# Tuning a minibinder against a DUF3313 domain-containing protein

The target, a DUF3313 domain-containing protein from Hyphomonadaceae: MKHILLAAATLALAPIAQAGEIHISFSEELNEKIADDYGERERERLVDELTEDLMREFAPILSSVGDVNVVIEDARPNRPTFEQMTEQSLSFESISIGGAEMTGEVFSLSGELIASEEYDYFSHDITDSVGRATWSDARRAFSRFATRFADTTEEAMSASSTDEVGR

The starting binder, 86 residues long: SEEKEEARKELMELDEKLKKKYKEQGDMLLHEVFDFGYDSMKKNGGRLSKKVREVLIKSLEYLEKYYKGEKKSNIEKALKLLEILQ

Computed backbone of the complex, before any changes:
Amino acid sequence: MKHILLAAATLALAPIAQAGEIHISFSEELNEKIADDYGERERERLVDELTEDLMREFAPILSSVGDVNVVIEDARPNRPTFEQMTEQSLSFESISIGGAEMTGEVFSLSGELIASEEYDYFSHDITDSVGRATWSDARRAFSRFATRFADTTEEAMSASSTDEVGR
Amino acid sequence: SEEKEEARKELMELDEKLKKKYKEQGDMLLHEVFDFGYDSMKKNGGRLSKKVREVLIKSLEYLEKYYKGEKKSNIEKALKLLEILQ
Repeated sequence: MKHILLAAATLALAPIAQAGEIHISFSEELNEKIADDYGERERERLVDELTEDLMREFAPILSSVGDVNVVIEDARPNRPTFEQMTEQSLSFESISIGGAEMTGEVFSLSGELIASEEYDYFSHDITDSVGRATWSDARRAFSRFATRFADTTEEAMSASSTDEVGR
Repeated sequence: SEEKEEARKELMELDEKLKKKYKEQGDMLLHEVFDFGYDSMKKNGGRLSKKVREVLIKSLEYLEKYYKGEKKSNIEKALKLLEILQ
């Protein structure tokens, strides 16, 4: 019952992780929106876009961290998804305020939490941006989140390194 | 029919070419429409359902109003192929 067993079970359940793996998941609410409204096609698109941004921003430190776990809490399209257009008869012309909300946690190579980040961005209004694609504002939110999360992680790693030297 | 089969093959080739081209150019609106058309045909043995075909036509007709030159010409080519498939 003691968590010496929990610590041992943690080590047994999470063998030494490979450096630099990025894992993206969705909140329960967004999973339901994708399955019931946006369409399953959008799941892979959102994951691919966010993964690309995270890989770019974490590249300098990816070999120095373990798992990078990100949850997309919400995402809203600037235009109807094609599933919405085919199944709900929504118009391609229907522009809306889009964006996304993410939370992230990054762990050390030994499995300890290094840093966390939360970020959301939704556009202020519908401007005359006629060129916005389905996930344009979500992609902007992803890019900003990835930058902030990597910066927060680097700051946390630097602070921890300074403490060790000062001991 | 033979005419429809030829149009499906030509449309799939066109969509594949244009989705890549417009992604490279950063035109995400055109990219998305051609990508949807290509993906739909690839997943459905080269065919398009009536719903998907209608959505593609409406989307391309909307975009045609705002594009000029080569982009407009490519939209018109896709629309002609989709019309044959109706």

The binder meets the target through its second and third helices. Binder L29, V33, S59, Y62 and L63 gather around F92 in a target loop, while binder F36 and V55 cover target F82. Binder E32, D35 and D39 pair with target R45 and R41.

All structures and outcomes here are computed, so experiments might tell a different story. Each trial makes replacements in the template, meaning the best binder so far, and is compared with it.

## Trial 1: L29->Y, D35->V, K51->N, S59->G

Swapping in these replacements is predicted to leave a far weaker binder. In the template, L29 nestles among target R79, F92 and G131 to A133, S59 touches target F92, and D35 and K51 form salt bridges with target R41 and E87. The variant has no reliable pose. Tyrosine may crowd the loops, two charge pairs become impossible, and glycine can loosen a helix, but these effects cannot be separated. The template stays.

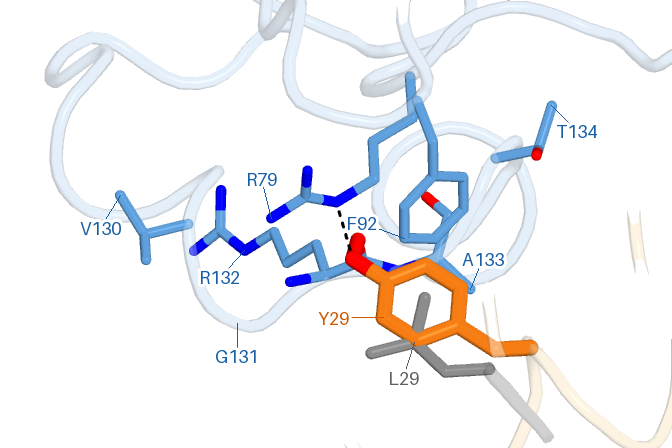
L29->Y beside target R79, F92 and R132, with the old side chain gray, the new one orange and target residues blue. Here and below, any dashes link polar atoms that lie close in one sampled model; the text goes by what most predictions agree on, which may be fewer bonds.

## Trial 2: K21->I, L29->E, L56->I, K77->E

Predicted binding after these replacements is weaker, and the template is kept. The variant cannot be placed with confidence. Of the four binder positions, only 29 had steady target contacts, so a carboxylate beside the ring of target F92 is the natural suspect. The others could still affect the binder's fold.

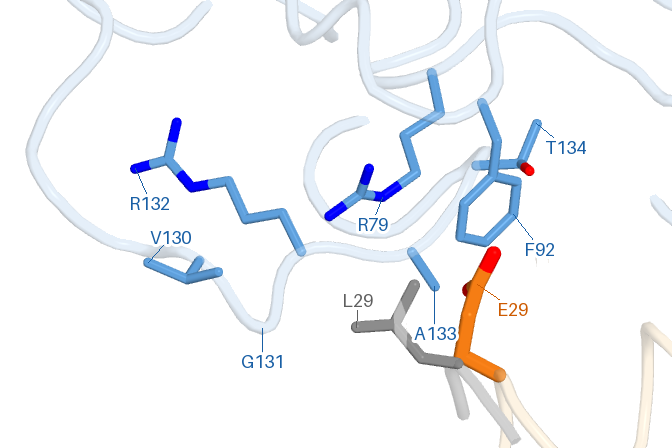
L29->E near target R79, F92 and R132, with the variant overlaid on the template's pose.

## Trial 3: L29->Q, E32->R, D39->W

Under this variant, the modelled interaction is disfavoured. Binder Q29 hydrogen-bonds to the backbone of target R132 but gives up leucine's contacts with R79 and F92. Binder R32 pairs with target E42, yet loses glutamate's hydrogen bonds to T134 and brings positive charge near R45, its former partner. Binder W39 leans against target R41 without a salt bridge. The new contacts apparently fail to repay the losses, and none of the replacements is kept.

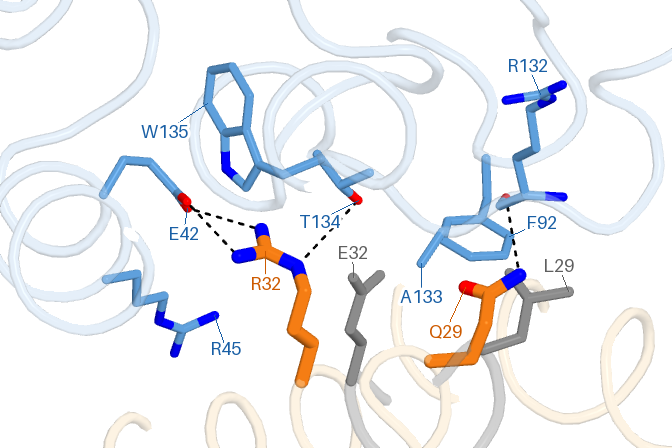
E32->R and L29->Q with target E42, R45, F92, R132 and T134.

## Trial 4: V55->T, Y62->F, E64->R, K68->S

The computed verdict on this set is inconsequential, so the template stands. Binder T55 loses valine's contact with target F82, keeps M85 and gains a hydrogen bond to T86, perhaps an even trade. Binder F62 touches target F92 and E93 as tyrosine did. Binder positions 64 and 68 make no steady target contact before or after.

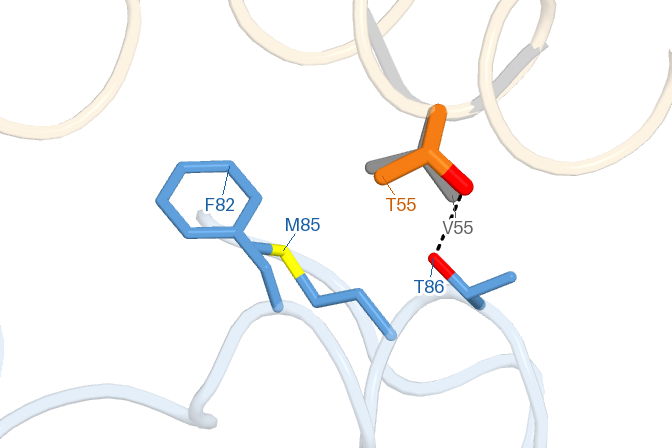
V55->T beside target F82, M85 and T86.

## Trial 5: E3->K

Swapping in E3->K is expected to leave an about equally good binder. This position in the binder's first helix has no lasting target contact with either side chain, which probably explains why reversing its charge matters so little. It is not carried forward.

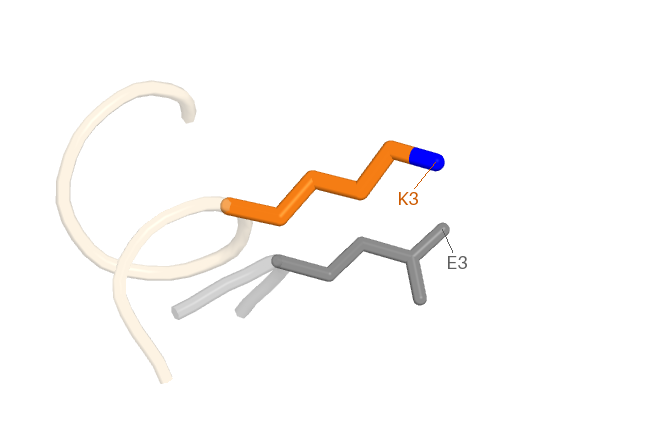
E3->K, with no target residue close enough to be drawn.

## Trial 6: V55->T

Predicted binding after V55->T alone is about the same. Threonine resembles valine in shape, with a hydroxyl in place of one methyl. It again exchanges contact with target F82 for a hydrogen bond to T86, suggesting that this spot tolerates some polarity. The template keeps valine.

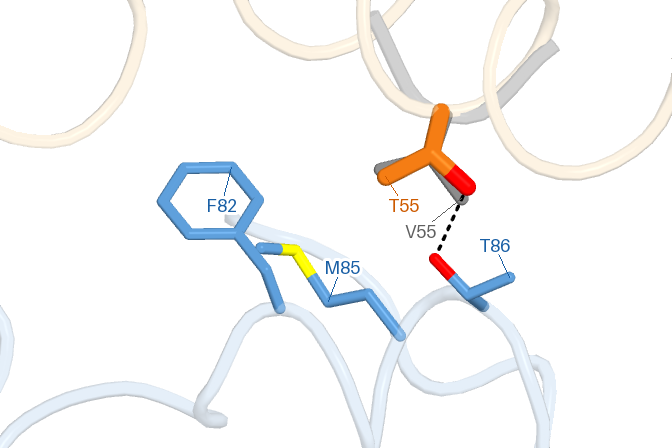
V55->T with target F82, M85 and T86.

## Trial 7: E32->T, D35->Q, V55->M

Under this variant, the predicted interaction is favoured, and it becomes the template. Binder T32 abandons glutamate's links to target R45 and T134 and settles against F92. Binder Q35 loses the salt bridge to target R41 and only grazes R45, while binder M55 covers target F82 and M85.

Binder neighbours adjust too: F36 leaves target R41 and gains M85 and F92, and D39 switches from target R41 to R45. Better burial of the nonpolar patch may outweigh the lost polar links, though no single replacement can take the credit.

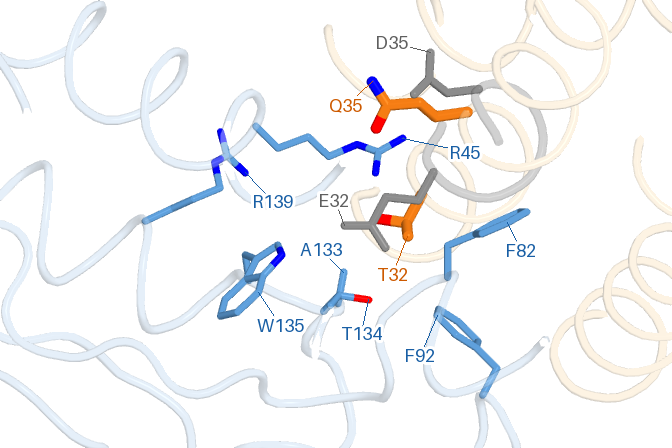
E32->T and D35->Q near target R45, F92 and T134.

## Trial 8: L29->V, M55->T, Y62->F

The computed verdict on this trio is strongly detrimental, and the template is unchanged. Binder V29 no longer reaches target R79, and binder T55 holds M85 but not F82. Binder F62 lacks the hydroxyl that, in this template, hydrogen-bonds to target R79, and it also loses F92. Contact thins at both target phenylalanines, but this trial alone cannot assign blame.

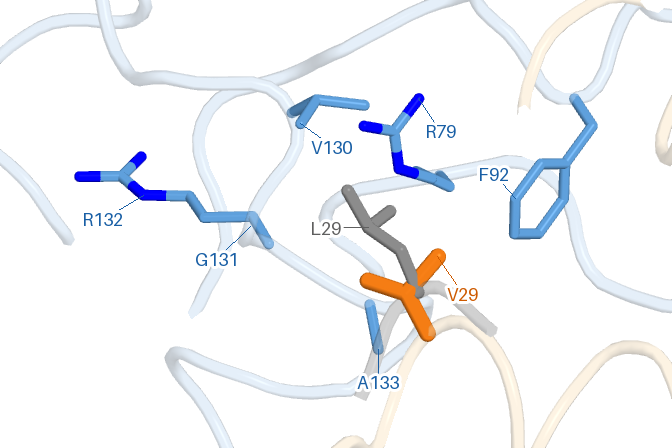
L29->V among target R79, F92 and V130 to A133.

## Trial 9: L29->V

Swapping in L29->V alone is predicted to leave a far weaker binder, so this replacement could account for the previous result. Valine still touches target F92 and G131 to A133 but misses R79, and binder T32 and F36 both lose F92. Leucine's extra reach seems to seat the whole helix, something a shorter nonpolar side chain cannot do. Leucine stays.

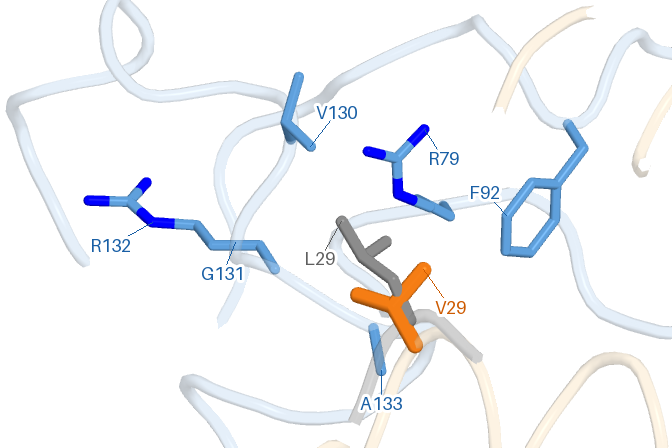
The single replacement L29->V beside target R79, F92 and R132.

## Trial 10: L29->A, V33->A, Y62->F, L63->E

Predicted binding after these replacements is far weaker, with no dependable pose. All four binder positions touched target F92. The alanines remove nonpolar bulk, glutamate introduces charge, and phenylalanine cannot hydrogen-bond to target R79. Together they probably dismantle the pocket around F92. The template is retained.

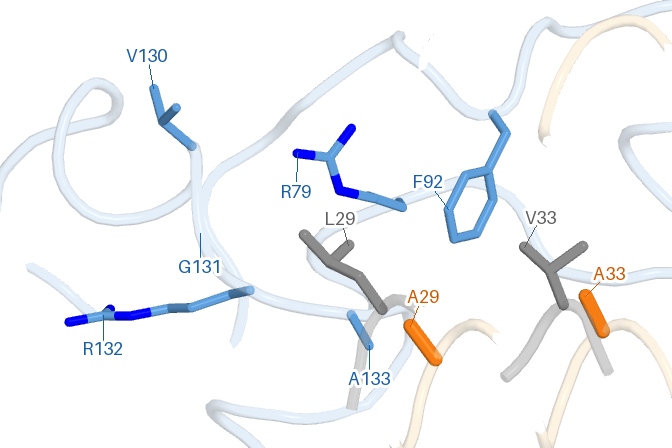
L29->A and V33->A near target R79 and F92, with the variant overlaid on the template's pose.

## Trial 11: K51->L

Under K51->L, the modelled interaction is strongly disfavoured, and lysine stays. In the template, binder K51 lies against target T86, hydrogen-bonds to its backbone and forms a salt bridge with E87. Leucine can make neither polar link, and no clear pose emerges. This edge of the site appears to need a long side chain with a polar tip.

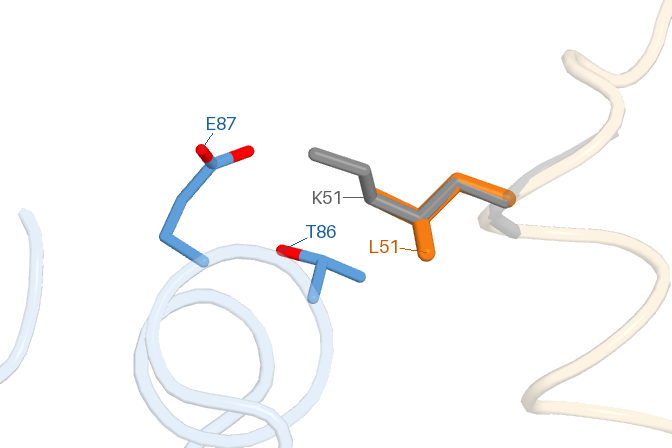
K51->L near target T86 and E87, with the variant overlaid on the template's pose.

## Trial 12: Q35->M, F36->L, S59->A

The computed verdict on this combination is detrimental, and it is set aside. Binder M35 rests more fully against target R45, and binder A59 keeps serine's contact with F92. Binder L36, however, touches only target F82, where phenylalanine also spanned M85 and F92. Losing that broad ring is the likeliest cause, although it is not tested alone.

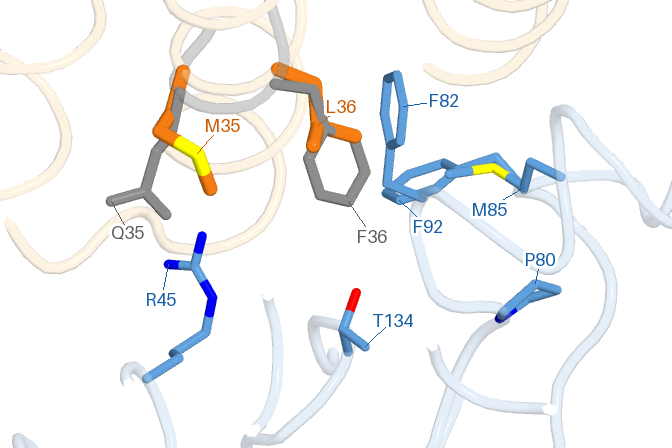
F36->L and Q35->M with target R45, F82, M85 and F92.

## Trial 13: M28->Y, Q35->D, K43->N, M55->V

Swapping in these replacements is predicted to leave a stronger binder, which becomes the template. Binder Y28 lies against target R139, which methionine only brushed. The restored binder D35 forms a salt bridge with target R45, and binder N43 removes a positive charge from beside R41. Binder V55, also restored, touches target M85 and T86.

Elsewhere, binder D39 regains target R41 and binder K23 pairs with target E49. Improved charge matching is a plausible explanation, but the contributions are not isolated.

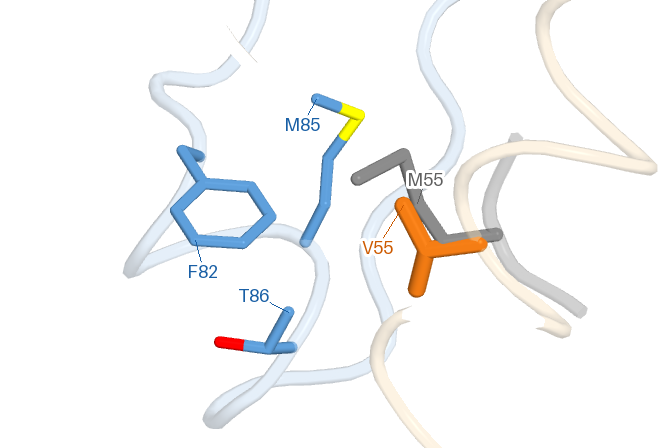
M55->V beside target F82, M85 and T86.

## Trial 14: F36->K, D39->R, S40->E

Predicted binding after these replacements is far weaker, and no convincing pose is found. Binder F36 and S40 both touched target F82, and now both are charged. Binder D39 paired with target R41 and R45, which arginine would be expected to repel. The chemistry seems mismatched throughout, and the template stays.

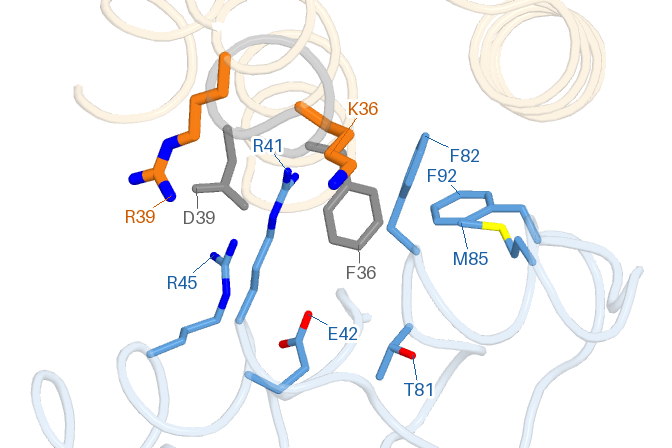
F36->K and D39->R near target R41, R45, F82 and M85.

## Trial 15: L29->K

Under L29->K, the predicted interaction is disfavoured. Lysine's hydrocarbon stem preserves contact with target F92, R132 and A133, but its positive tip sits near R79. Binder F36, V52 and S59 also lose contacts. Length alone apparently does not suffice at this position, and leucine is kept.

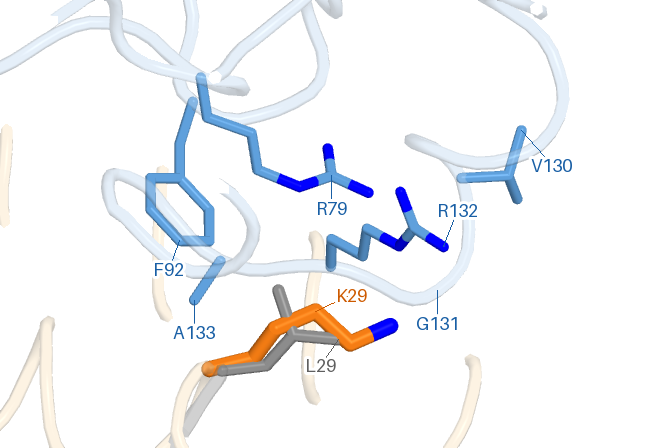
L29->K with target R79, F92 and R132.

## Trial 16: S40->A

The computed verdict on S40->A is beneficial, and it is adopted. Alanine touches target F82 as serine did, while binder N43 gains a hydrogen bond to target R41. The contacts explain this only partly. A methyl group may suit the aromatic ring better than a hydroxyl does, and alanine generally favours helices.

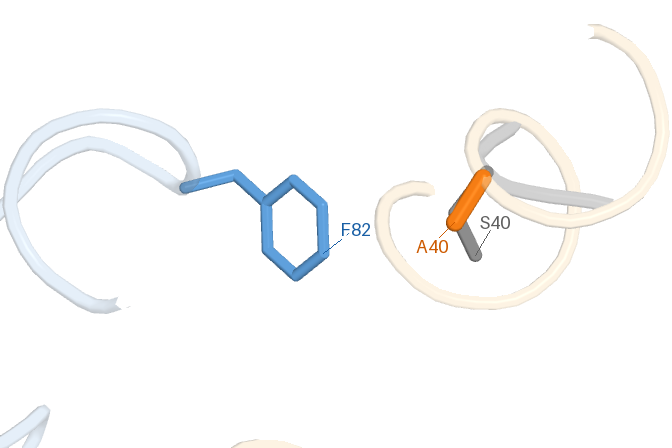
S40->A beside target F82.

## The resulting binder

The best design overall comes from trial 16: SEEKEEARKELMELDEKLKKKYKEQGDYLLHTVFDFGYDAMKNNGGRLSKKVREVLIKSLEYLEKYYKGEKKSNIEKALKLLEILQ

It differs from the start by M28->Y, E32->T, S40->A and K43->N, since positions 35 and 55 have returned to their original residues. It is predicted to bind far better than the starting binder, with a confidently modelled interface.

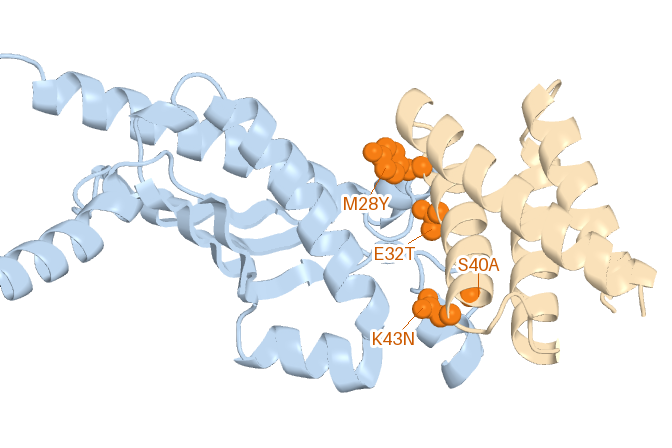
The whole final complex, with the target pale blue, the binder pale orange and side chains that differ from the start as orange spheres.

## What this target wants from a binder

The predictions favour close, largely nonpolar cover for two target phenylalanines. Binder L29, T32, V33, S59, Y62 and L63 surround target F92, with Y62 also hydrogen-bonding to R79. Leucine at 29 has the clearest support, since every variant replacing it fares worse, including valine and lysine alone. Around target F82 and M85, the models favour an aromatic ring at binder position 36 and a small nonpolar residue at 40. Position 55 is more forgiving, accepting threonine for valine in the starting design.

At the rim, the best design sets binder D35 and D39 against target R45 and R41, with neutral N43 nearby and Y28 against target R139. These choices are supported only in combination. Binder K51, beside target T86, is strongly preferred over leucine.

The predictions argue against shortening binder L29, making position 51 nonpolar, pushing charge into the cover over the target's phenylalanines, or placing positive side chains beside target R41, R45 and R79.